# Editing an antibody Fv against a bacterial CRM domain-containing protein

The target is a bacterial CRM domain-containing protein: MPLTKNQTRYLRTLAHSLKPVVIVGQSGITKAVLDEIAGSLEHHELIKIKMHDAEREERSAMIKHVLQVTQAELVQVIGRIGIFYRRGEKARITLP

The starting Fv, numbered sequentially along each chain: VH: QVQLVQSGAEVKKPGASVKVSCKAFGYTFTSRAIHWVRQAPGQGLEWVGWINPSNGDTNYAQKFQGRVTMTRDTSISTAYMELSRLRSDDTAVYYCARNKLGLNVFDIWGQGTMVTVSS VL: DIQMTQSPSSVSASVGDRVTIACRASESIFSLLNWYQQRPGKAPQLLIYAASTLQSGVPSRFSGSGSGTDFTLTINSLQPEDFATYYCQQGYDLPLTFGGGTKLEIK

Predicted complex (target, then binder):
């Protein structure tokens, strides 16, 4: 289910103080990296991912890969930081 | 202009080693992984492994474990692939290729180095 | 290891034709599929990455589609310079693997 504008705004507020839990380096996003991201989403539901300083098209492609594999929602992109949300089996975050 | 320039063709006997170089131009060498891919005559492409030039970390396809060593010299922006205990079926063109940042995509390729292994 | 199967292994076509080339992965690779062109005696060149994104400088007559296990490269209105061998490559899991290639020949 896509996030509503109100839900997205709420998640951005929650994400403000978070630190990145995954850093994507100069090597490509592999299955192992994507599995780590999926595990972090299951545990935290709302995460920041720091991406290497890549060109805009490369960052867009990396974000698309994360969304496709994990089925997460994109909350926000700020420079090299992507903020992702996915409801876990034990919901920790209650959306408005 | 961005390019990768490889060392020249090599002829080796079985049991020898070969070291192919790949010099980077036009970008920050340490910012992107370098992959090695080979192609036997008339055949398709086979991934050998990669190196992270900033820290020297490597990953090799299982087929080459124990026979391949990838290194780099950051002072001259050059990556190397050394293959030991050569066999006739190692005869191939060896390419270096630059990783598209954050992706497993090869956006710039060297011109290739023919390595011929014959008795 | 993820096996990549290309079909056909070769195709004959004329300038101006529309050609499609198929690539199938042995398991889902989502959209992490890339296409390369290799002209005789030359290194491969990137055409398409992430299934459908054209690399900078690649003519718009090339297009890619698919997700999961089944992918297609389409060349609209073939030009003389398009006669080459085409390879797909999965970027999802190590070891990175290529399809066997499709040779596109002049009819």
């Amino acid at each position: 289910m896509p996030l509503t504008k109100n839900q997205t705004r709420y998640l951005r507020t929650l994400a403000h103080s978070l630190k990145p839990v995954v850093i994507v380096g100069q090597s490509g996003i592999t299955k192992a990296v994507l599995d780590e991201i999926a595990g972090s989403l299951e545990h935290h539901e709302l995460i920041k991912i720091k991406m290497h300083d890549a060109e805009r098209e490369e960052r867009s492609a990396m974000i698309k890969h994360v969304l496709q594999v994990t089925q997460a929602e994109l909350v926000q992109v700020i420079g090299r930081i992507g903020i992702f949300y996915r409801r876990g089996e034990k919901a920790r975050i209650t959306l408005p | 202009q961005v390019q990768l320039v490889q060392s020249g063709a090599e002829v080796k006997k079985p049991g020898a080693s070969v070291k192919v170089s790949c010099k980077a131009f036009g970008y920050t060498f340490t910012s992107r992984a370098i992959h090695w891919v080979r192609q036997a005559p008339g055949q398709g492409l086979e991934w050998v492994g990669w190196i992270n030039p900033s820290n020297g970390d490597t990953n090799y396809a299982q087929k080459f474990q124990g026979r391949v060593t990838m290194t780099r010299d950051t002072s001259i922006s050059t990556a190397y692939m050394e293959l030991s205990r050569l066999r006739s079926d190692d005869t191939a063109v060896y390419y270096c290729a630059r990783n598209k940042l954050g992706l497993n995509v090869f956006d710039i390729w060297g011109q290739g180095t023919m390595v011929t292994v014959s008795s | 290891d993820i096996q990549m199967t290309q079909s056909p292994s070769s195709v004959s076509a004329s300038v101006g034709d529309r050609v499609t080339i198929a690539c199938r992965a042995s398991e889902s690779i989502f959209s992490l599929l890339n296409w390369y062109q290799q002209r005789p005696g030359k290194a491969p060149q990137l055409l398409i990455y992430a299934a459908s994104t054209l690399q900078s400088g690649v003519p718009s007559r090339f297009s890619g589609s698919g997700s999961g296990t089944d992918f297609t490269l389409t060349i609209n209105s073939l030009q003389p310079e398009d006669f080459a061998t085409y390879y797909c490559q999965q970027g999802y899991d190590l070891p990175l693997t290529f399809g066997g290639g499709t040779k596109l020949e002049i009819k």

All structures and effects on binding here are a prediction model's plausible guesses, not measurements.

## CDR-H1 and CDR-H2 around target Q26

The first variant carries H:P53T in CDR-H2 and is predicted to strengthen binding. (H: and L: mark the antibody's heavy and light chains; residues without a prefix belong to the target.) The proline only grazes Q26, whereas threonine hydrogen-bonds to it through both backbone and side chain. Proline has neither a backbone NH nor a hydroxyl, so threonine probably suits the glutamine's amide better. This variant becomes the incumbent, the design on which further edits are made and against which they are judged.

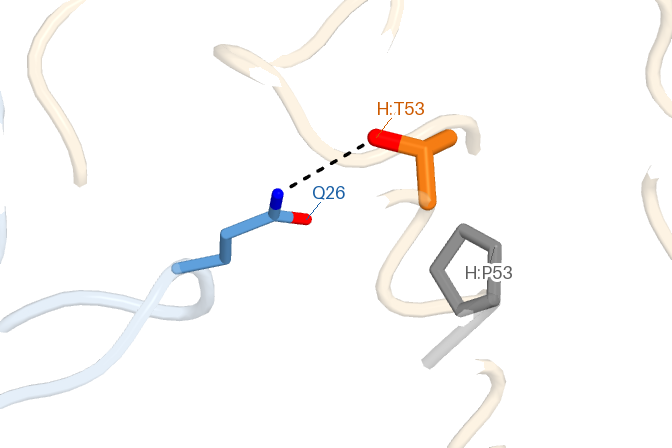
H:P53T beside target Q26, with the old side chain in gray, the new one in orange and the target in blue. Only one of the repeated predictions is pictured each time, with dashes for its possible hydrogen bonds; the description keeps to bonds found in a majority of the models.

For H:S31R/L:D93R, in CDR-H1 and CDR-L3, the predicted effect is negative. H:S31 lightly touches Q26 and H52; the arginine lies against D53 but also approaches the positive charge of R80. L:R93 rests on K31 as the aspartate did, now pairing like charges. Repulsion at either site could outweigh the packing that H:A33 gains with Q26, but the two edits cannot be separated here. Both are dropped.

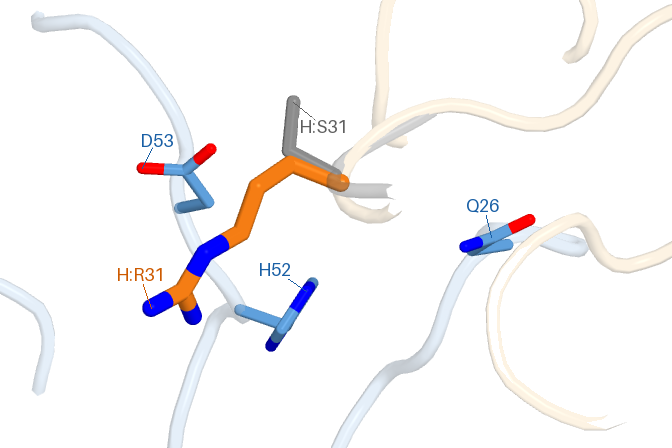
H:S31R with target Q26, H52 and D53, the old binder superimposed on the new pose.

H:T30L, in CDR-H1, leaves predicted binding essentially unchanged. Both residues hydrogen-bond to Q26 through the backbone, which likely explains why the side chain matters little. The incumbent keeps its threonine.

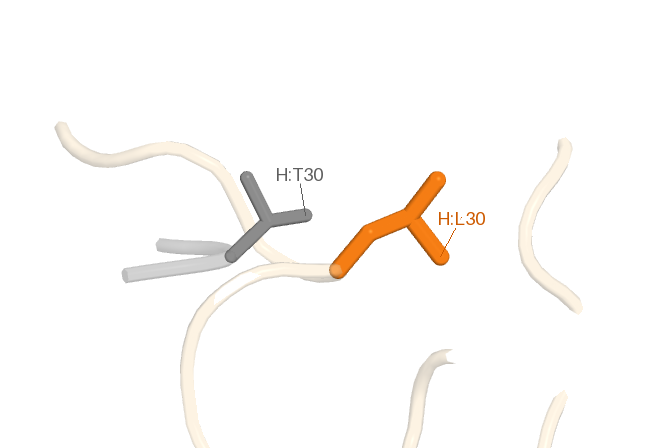
H:T30L, with no target residue near enough to be drawn.

## CDR-H3 and the loops that flank it

H:L101P, in CDR-H3, is computed to be favorable and joins the incumbent. The leucine it replaces only brushes E58, while proline settles against H52, A54 and E58. Nearby, H:L103 gains packing with E58 and M62, although H:R32 loses its salt bridge to E58. The compact ring may fit this spot, where a target loop leads into a helix, while restraining CDR-H3 in a useful shape.

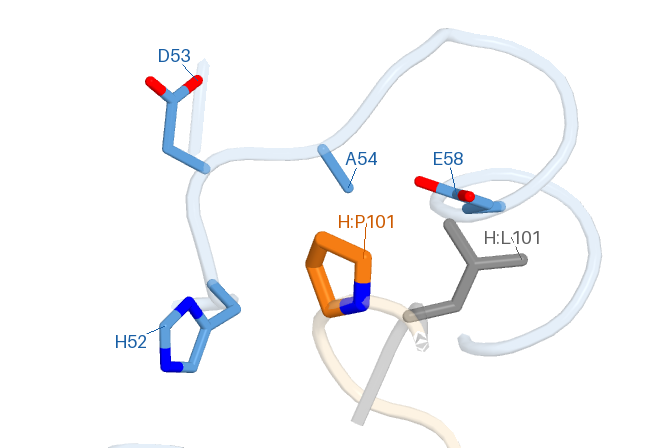
H:L101P with target H52, D53, A54 and E58, the old binder overlaid on the new pose.

H:A33S/H:P101L combines a CDR-H1 edit with a return to leucine, and predicted binding is reduced. H:S33 retains the alanine's backbone hydrogen bond and packing with Q26. H:L101 lies against Q26, D53 and A54, its backbone bonds to E58, and the H:R32 salt bridge returns. However, H:K100 loses its salt bridge to E58, and H:N99 and H:N104 lose hydrogen bonds to the backbones of Q26 and S27, respectively. The previous variant makes removal of the proline the likelier cause, though the serine may contribute. Neither edit is kept.

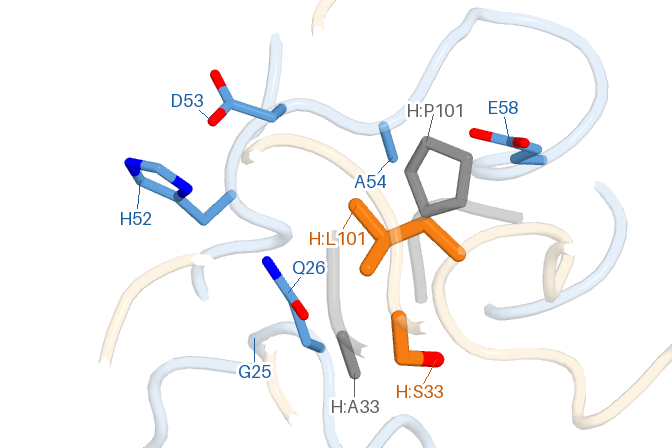
H:A33S/H:P101L among target G25, Q26, H52, D53, A54 and E58.

In CDR-H1, H:R32Y gives a predicted loss. Arginine and tyrosine both merely skim Q26, so their direct contacts do not explain it. The effect may be indirect, since H:P101 no longer presses against E58. The incumbent stands.

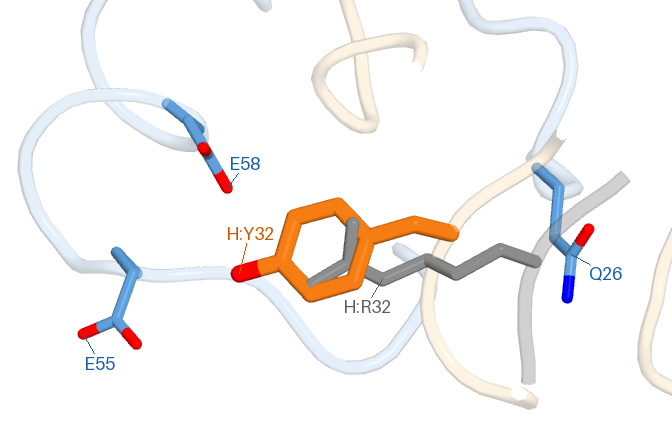
H:R32Y with target Q26, E55 and E58.

The predicted effect of L:D93N, in CDR-L3, is neutral, and the edit is not adopted. Asparagine sits against K31 just as aspartate does. The two are similar in shape, so the result suggests that a negative charge adds little here, even beside a lysine.

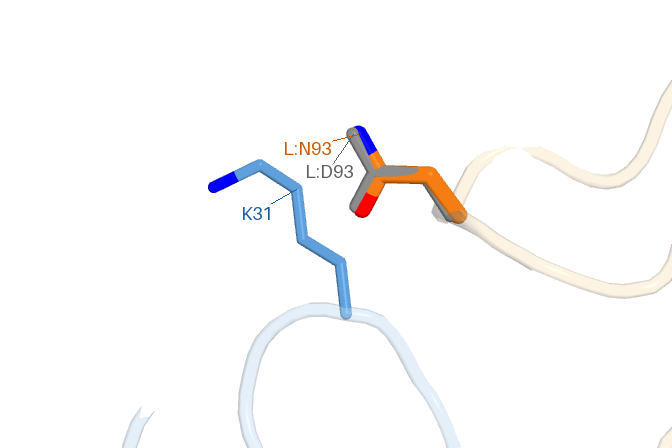
L:D93N next to target K31.

H:S31H/L:A50T, in CDR-H1 and CDR-L2, is predicted to weaken binding. Histidine trades the serine's faint contacts with Q26 and H52 for equally faint ones with Q26 and D53. L:T50, like the alanine, just reaches A61 and H65, and H:P101 gains packing with D53. These contacts offer no clear reason for the loss or for blaming one edit, and both are discarded.

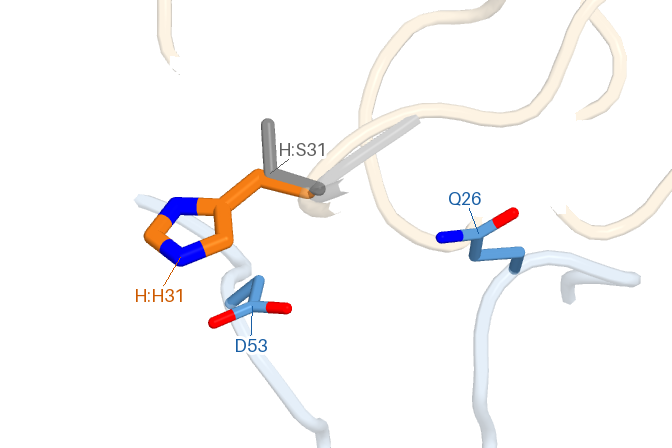
H:S31H near target Q26 and D53.

## CDR-H3 along the E58 helix

H:K100G, in CDR-H3, brings a large predicted loss and is rejected. The lysine lies along E58 and forms a salt bridge with it. Glycine makes no lasting contact with the target, and H:L103 also comes away from E58. This edit removes charge and packing while making the backbone more flexible, and any of these changes could contribute.

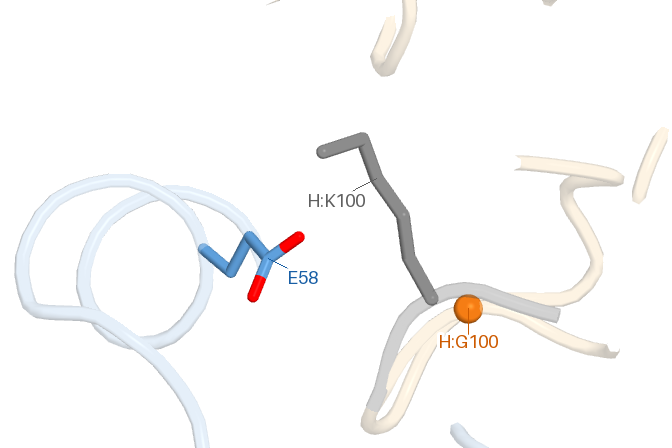
H:K100G beside target E58.

With H:S54R/H:N99F, in CDR-H2 and CDR-H3, predicted binding is about the same, although the pose shifts. H:S54 scarcely reaches Q26, whereas the arginine forms a salt bridge with D53. Phenylalanine cannot make the hydrogen bond from H:N99 to the Q26 backbone and only grazes Q26, S27 and G28.

Elsewhere, H:R32 gains salt bridges to E55 and E58 and a hydrogen bond to the D53 backbone. Lost are the H:K100 salt bridge, the packing of H:P101 against A54, and the backbone bond between H:G102 and I29. The gains and losses seem to cancel, and the incumbent stays.

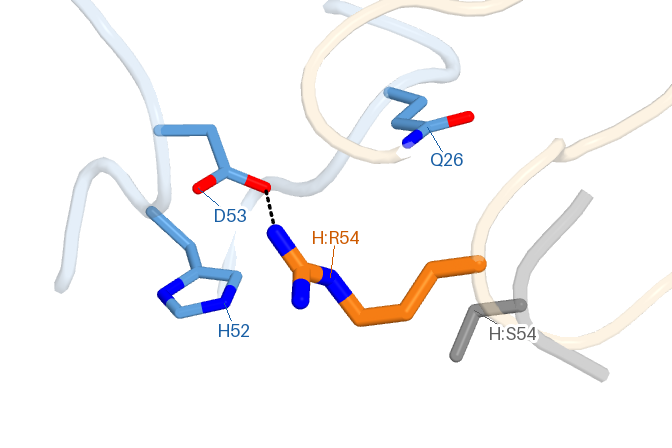
H:S54R with target Q26, H52 and D53.

H:P101D is computed to be strongly unfavorable, so the proline remains. Aspartate still rests against A54 and E58, but it gives up H52 and puts a negative charge close to that of E58. H:L103 loses its E58 packing as well. Repulsion, together with loss of the ring's restraint, is the probable cause.

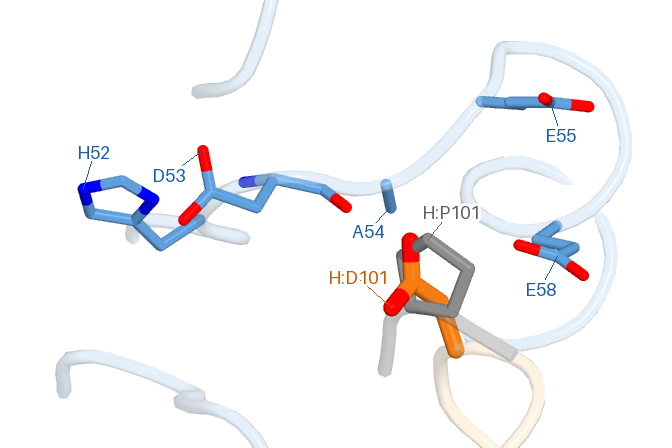
H:P101D among target H52, D53, A54, E55 and E58.

Further along CDR-H3, H:G102L/H:N104P yields a predicted gain. H:L102 preserves the glycine's backbone-to-backbone hydrogen bond with I29 and adds a side chain that nestles among V24, M51, A54, R59 and M62. H:P104 gives up the asparagine's bond to the S27 backbone and lightly touches S27, I29 and T30. H:L103 loses packing with E58, but the light chain gains some, with L:Y49 against E58 and both L:F30 and L:Y92 against H65.

Filling a largely hydrophobic pocket is an attractive explanation, but the proline may also shape the loop, and neither edit is tested alone. Both pass into the incumbent.

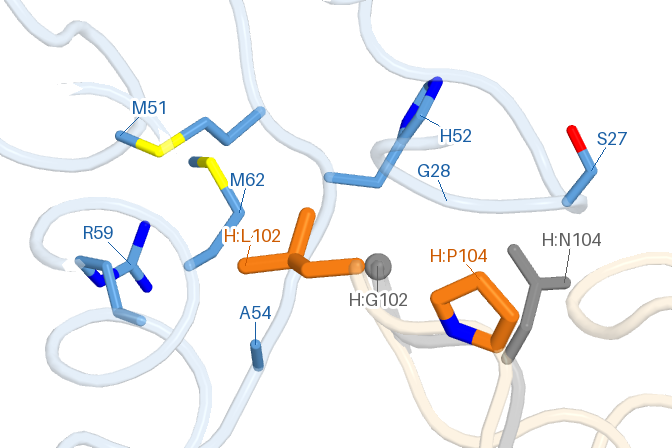
H:G102L/H:N104P with target S27, G28, M51, H52, A54, R59 and M62.

## CDR-H1 and CDR-L3 at the rim

H:R32Y is tried again on this incumbent, and now predicted binding is improved. Both residues still only skim Q26, and the differences lie elsewhere. H:N99 gains a hydrogen bond to the S27 backbone, and H:L102 gains packing and a backbone hydrogen bond with E58. Meanwhile, the H:K100 salt bridge disappears, as does the packing of H:L102 with V24 and of L:F30 with H65.

The tyrosine is carried forward. Since the same edit was a predicted loss before H:G102L/H:N104P, it probably acts through the way CDR-H3 settles on the target.

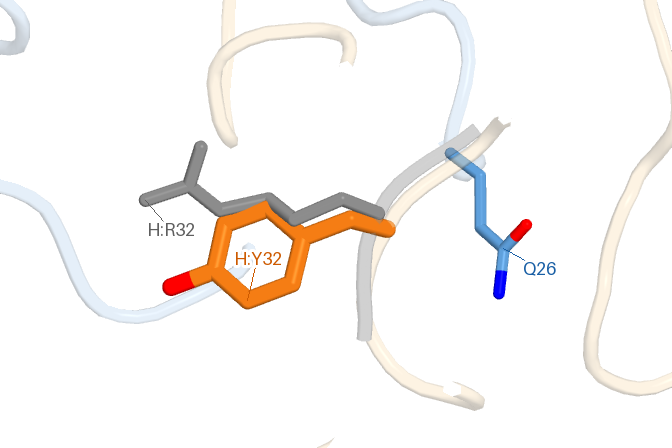
H:R32Y near target Q26.

L:Y92F, in CDR-L3, makes no appreciable difference to predicted binding. Phenylalanine keeps the backbone hydrogen bond with K31 and the packing against K31, L34 and H65. The ring and backbone appear to do the work without the hydroxyl. The incumbent retains tyrosine.

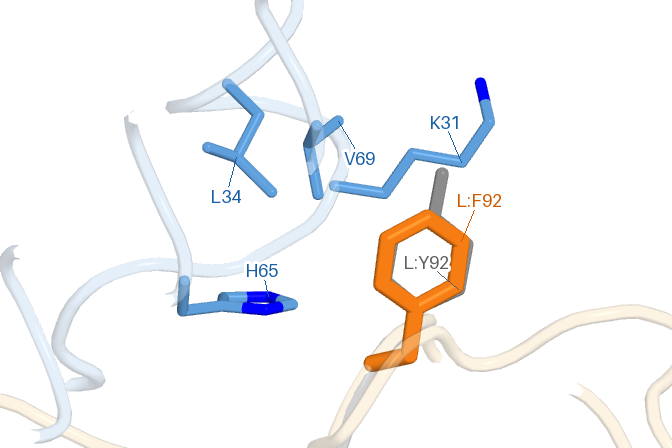
L:Y92F with target K31, L34, H65 and V69.

H:S31N, in CDR-H1, is computed to be neutral and is not taken up. Serine and asparagine each make only glancing contact with Q26, consistent with a peripheral position that accepts either small polar residue.

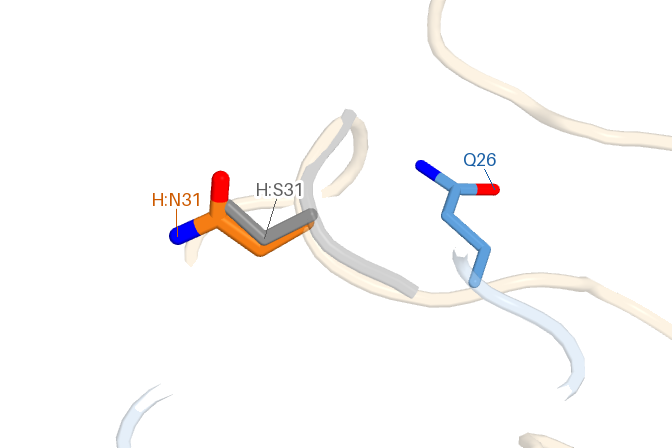
H:S31N beside target Q26.

## The whole interface

The best design overall carries H:R32Y/H:P53T/H:L101P/H:G102L/H:N104P. Its interface is modelled with confidence, and its predicted binding is greatly improved over the start.

Its sequence: VH: QVQLVQSGAEVKKPGASVKVSCKAFGYTFTSYAIHWVRQAPGQGLEWVGWINTSNGDTNYAQKFQGRVTMTRDTSISTAYMELSRLRSDDTAVYYCARNKPLLPVFDIWGQGTMVTVSS VL: DIQMTQSPSSVSASVGDRVTIACRASESIFSLLNWYQQRPGKAPQLLIYAASTLQSGVPSRFSGSGSGTDFTLTINSLQPEDFATYYCQQGYDLPLTFGGGTKLEIK

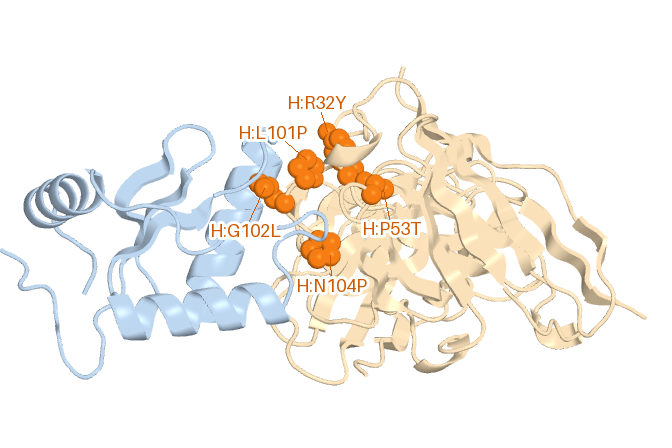
The final complex, with the target in pale blue, the binder in pale orange and the side chains that differ from the start as orange spheres.

Around target Q26, the predictions favor hydrogen-bond partners: the backbones of H:T30 and H:A33, a small hydroxyl-bearing residue at H:53, and H:N99 reaching the target's backbone. H:N52 and H:W50 add packing against Q26 and S27, respectively.

In CDR-H3, they favor proline at H:101 and the pairing of hydrophobic leucine at H:102 with proline at H:104, while H:L103 covers E58, A61 and M62. Lysine at H:100 is much preferred to glycine and still lies against E58 in the final model, though without its salt bridge. Tyrosine at H:32 is favored only with the remodelled loop.

The light chain supplies an aromatic ring at L:92 against K31, L34 and H65, where tyrosine and phenylalanine serve about equally. L:F30, L:S31, L:L32 and L:Y49 line the helix from E58 to V69, although no variant tests them.

The predictions argue most strongly against a negative charge at H:101, next to E58, and against stripping the side chain from H:100. More tentatively, because the evidence comes from paired edits, they disfavor bulky residues at H:31 and a positive charge at L:93.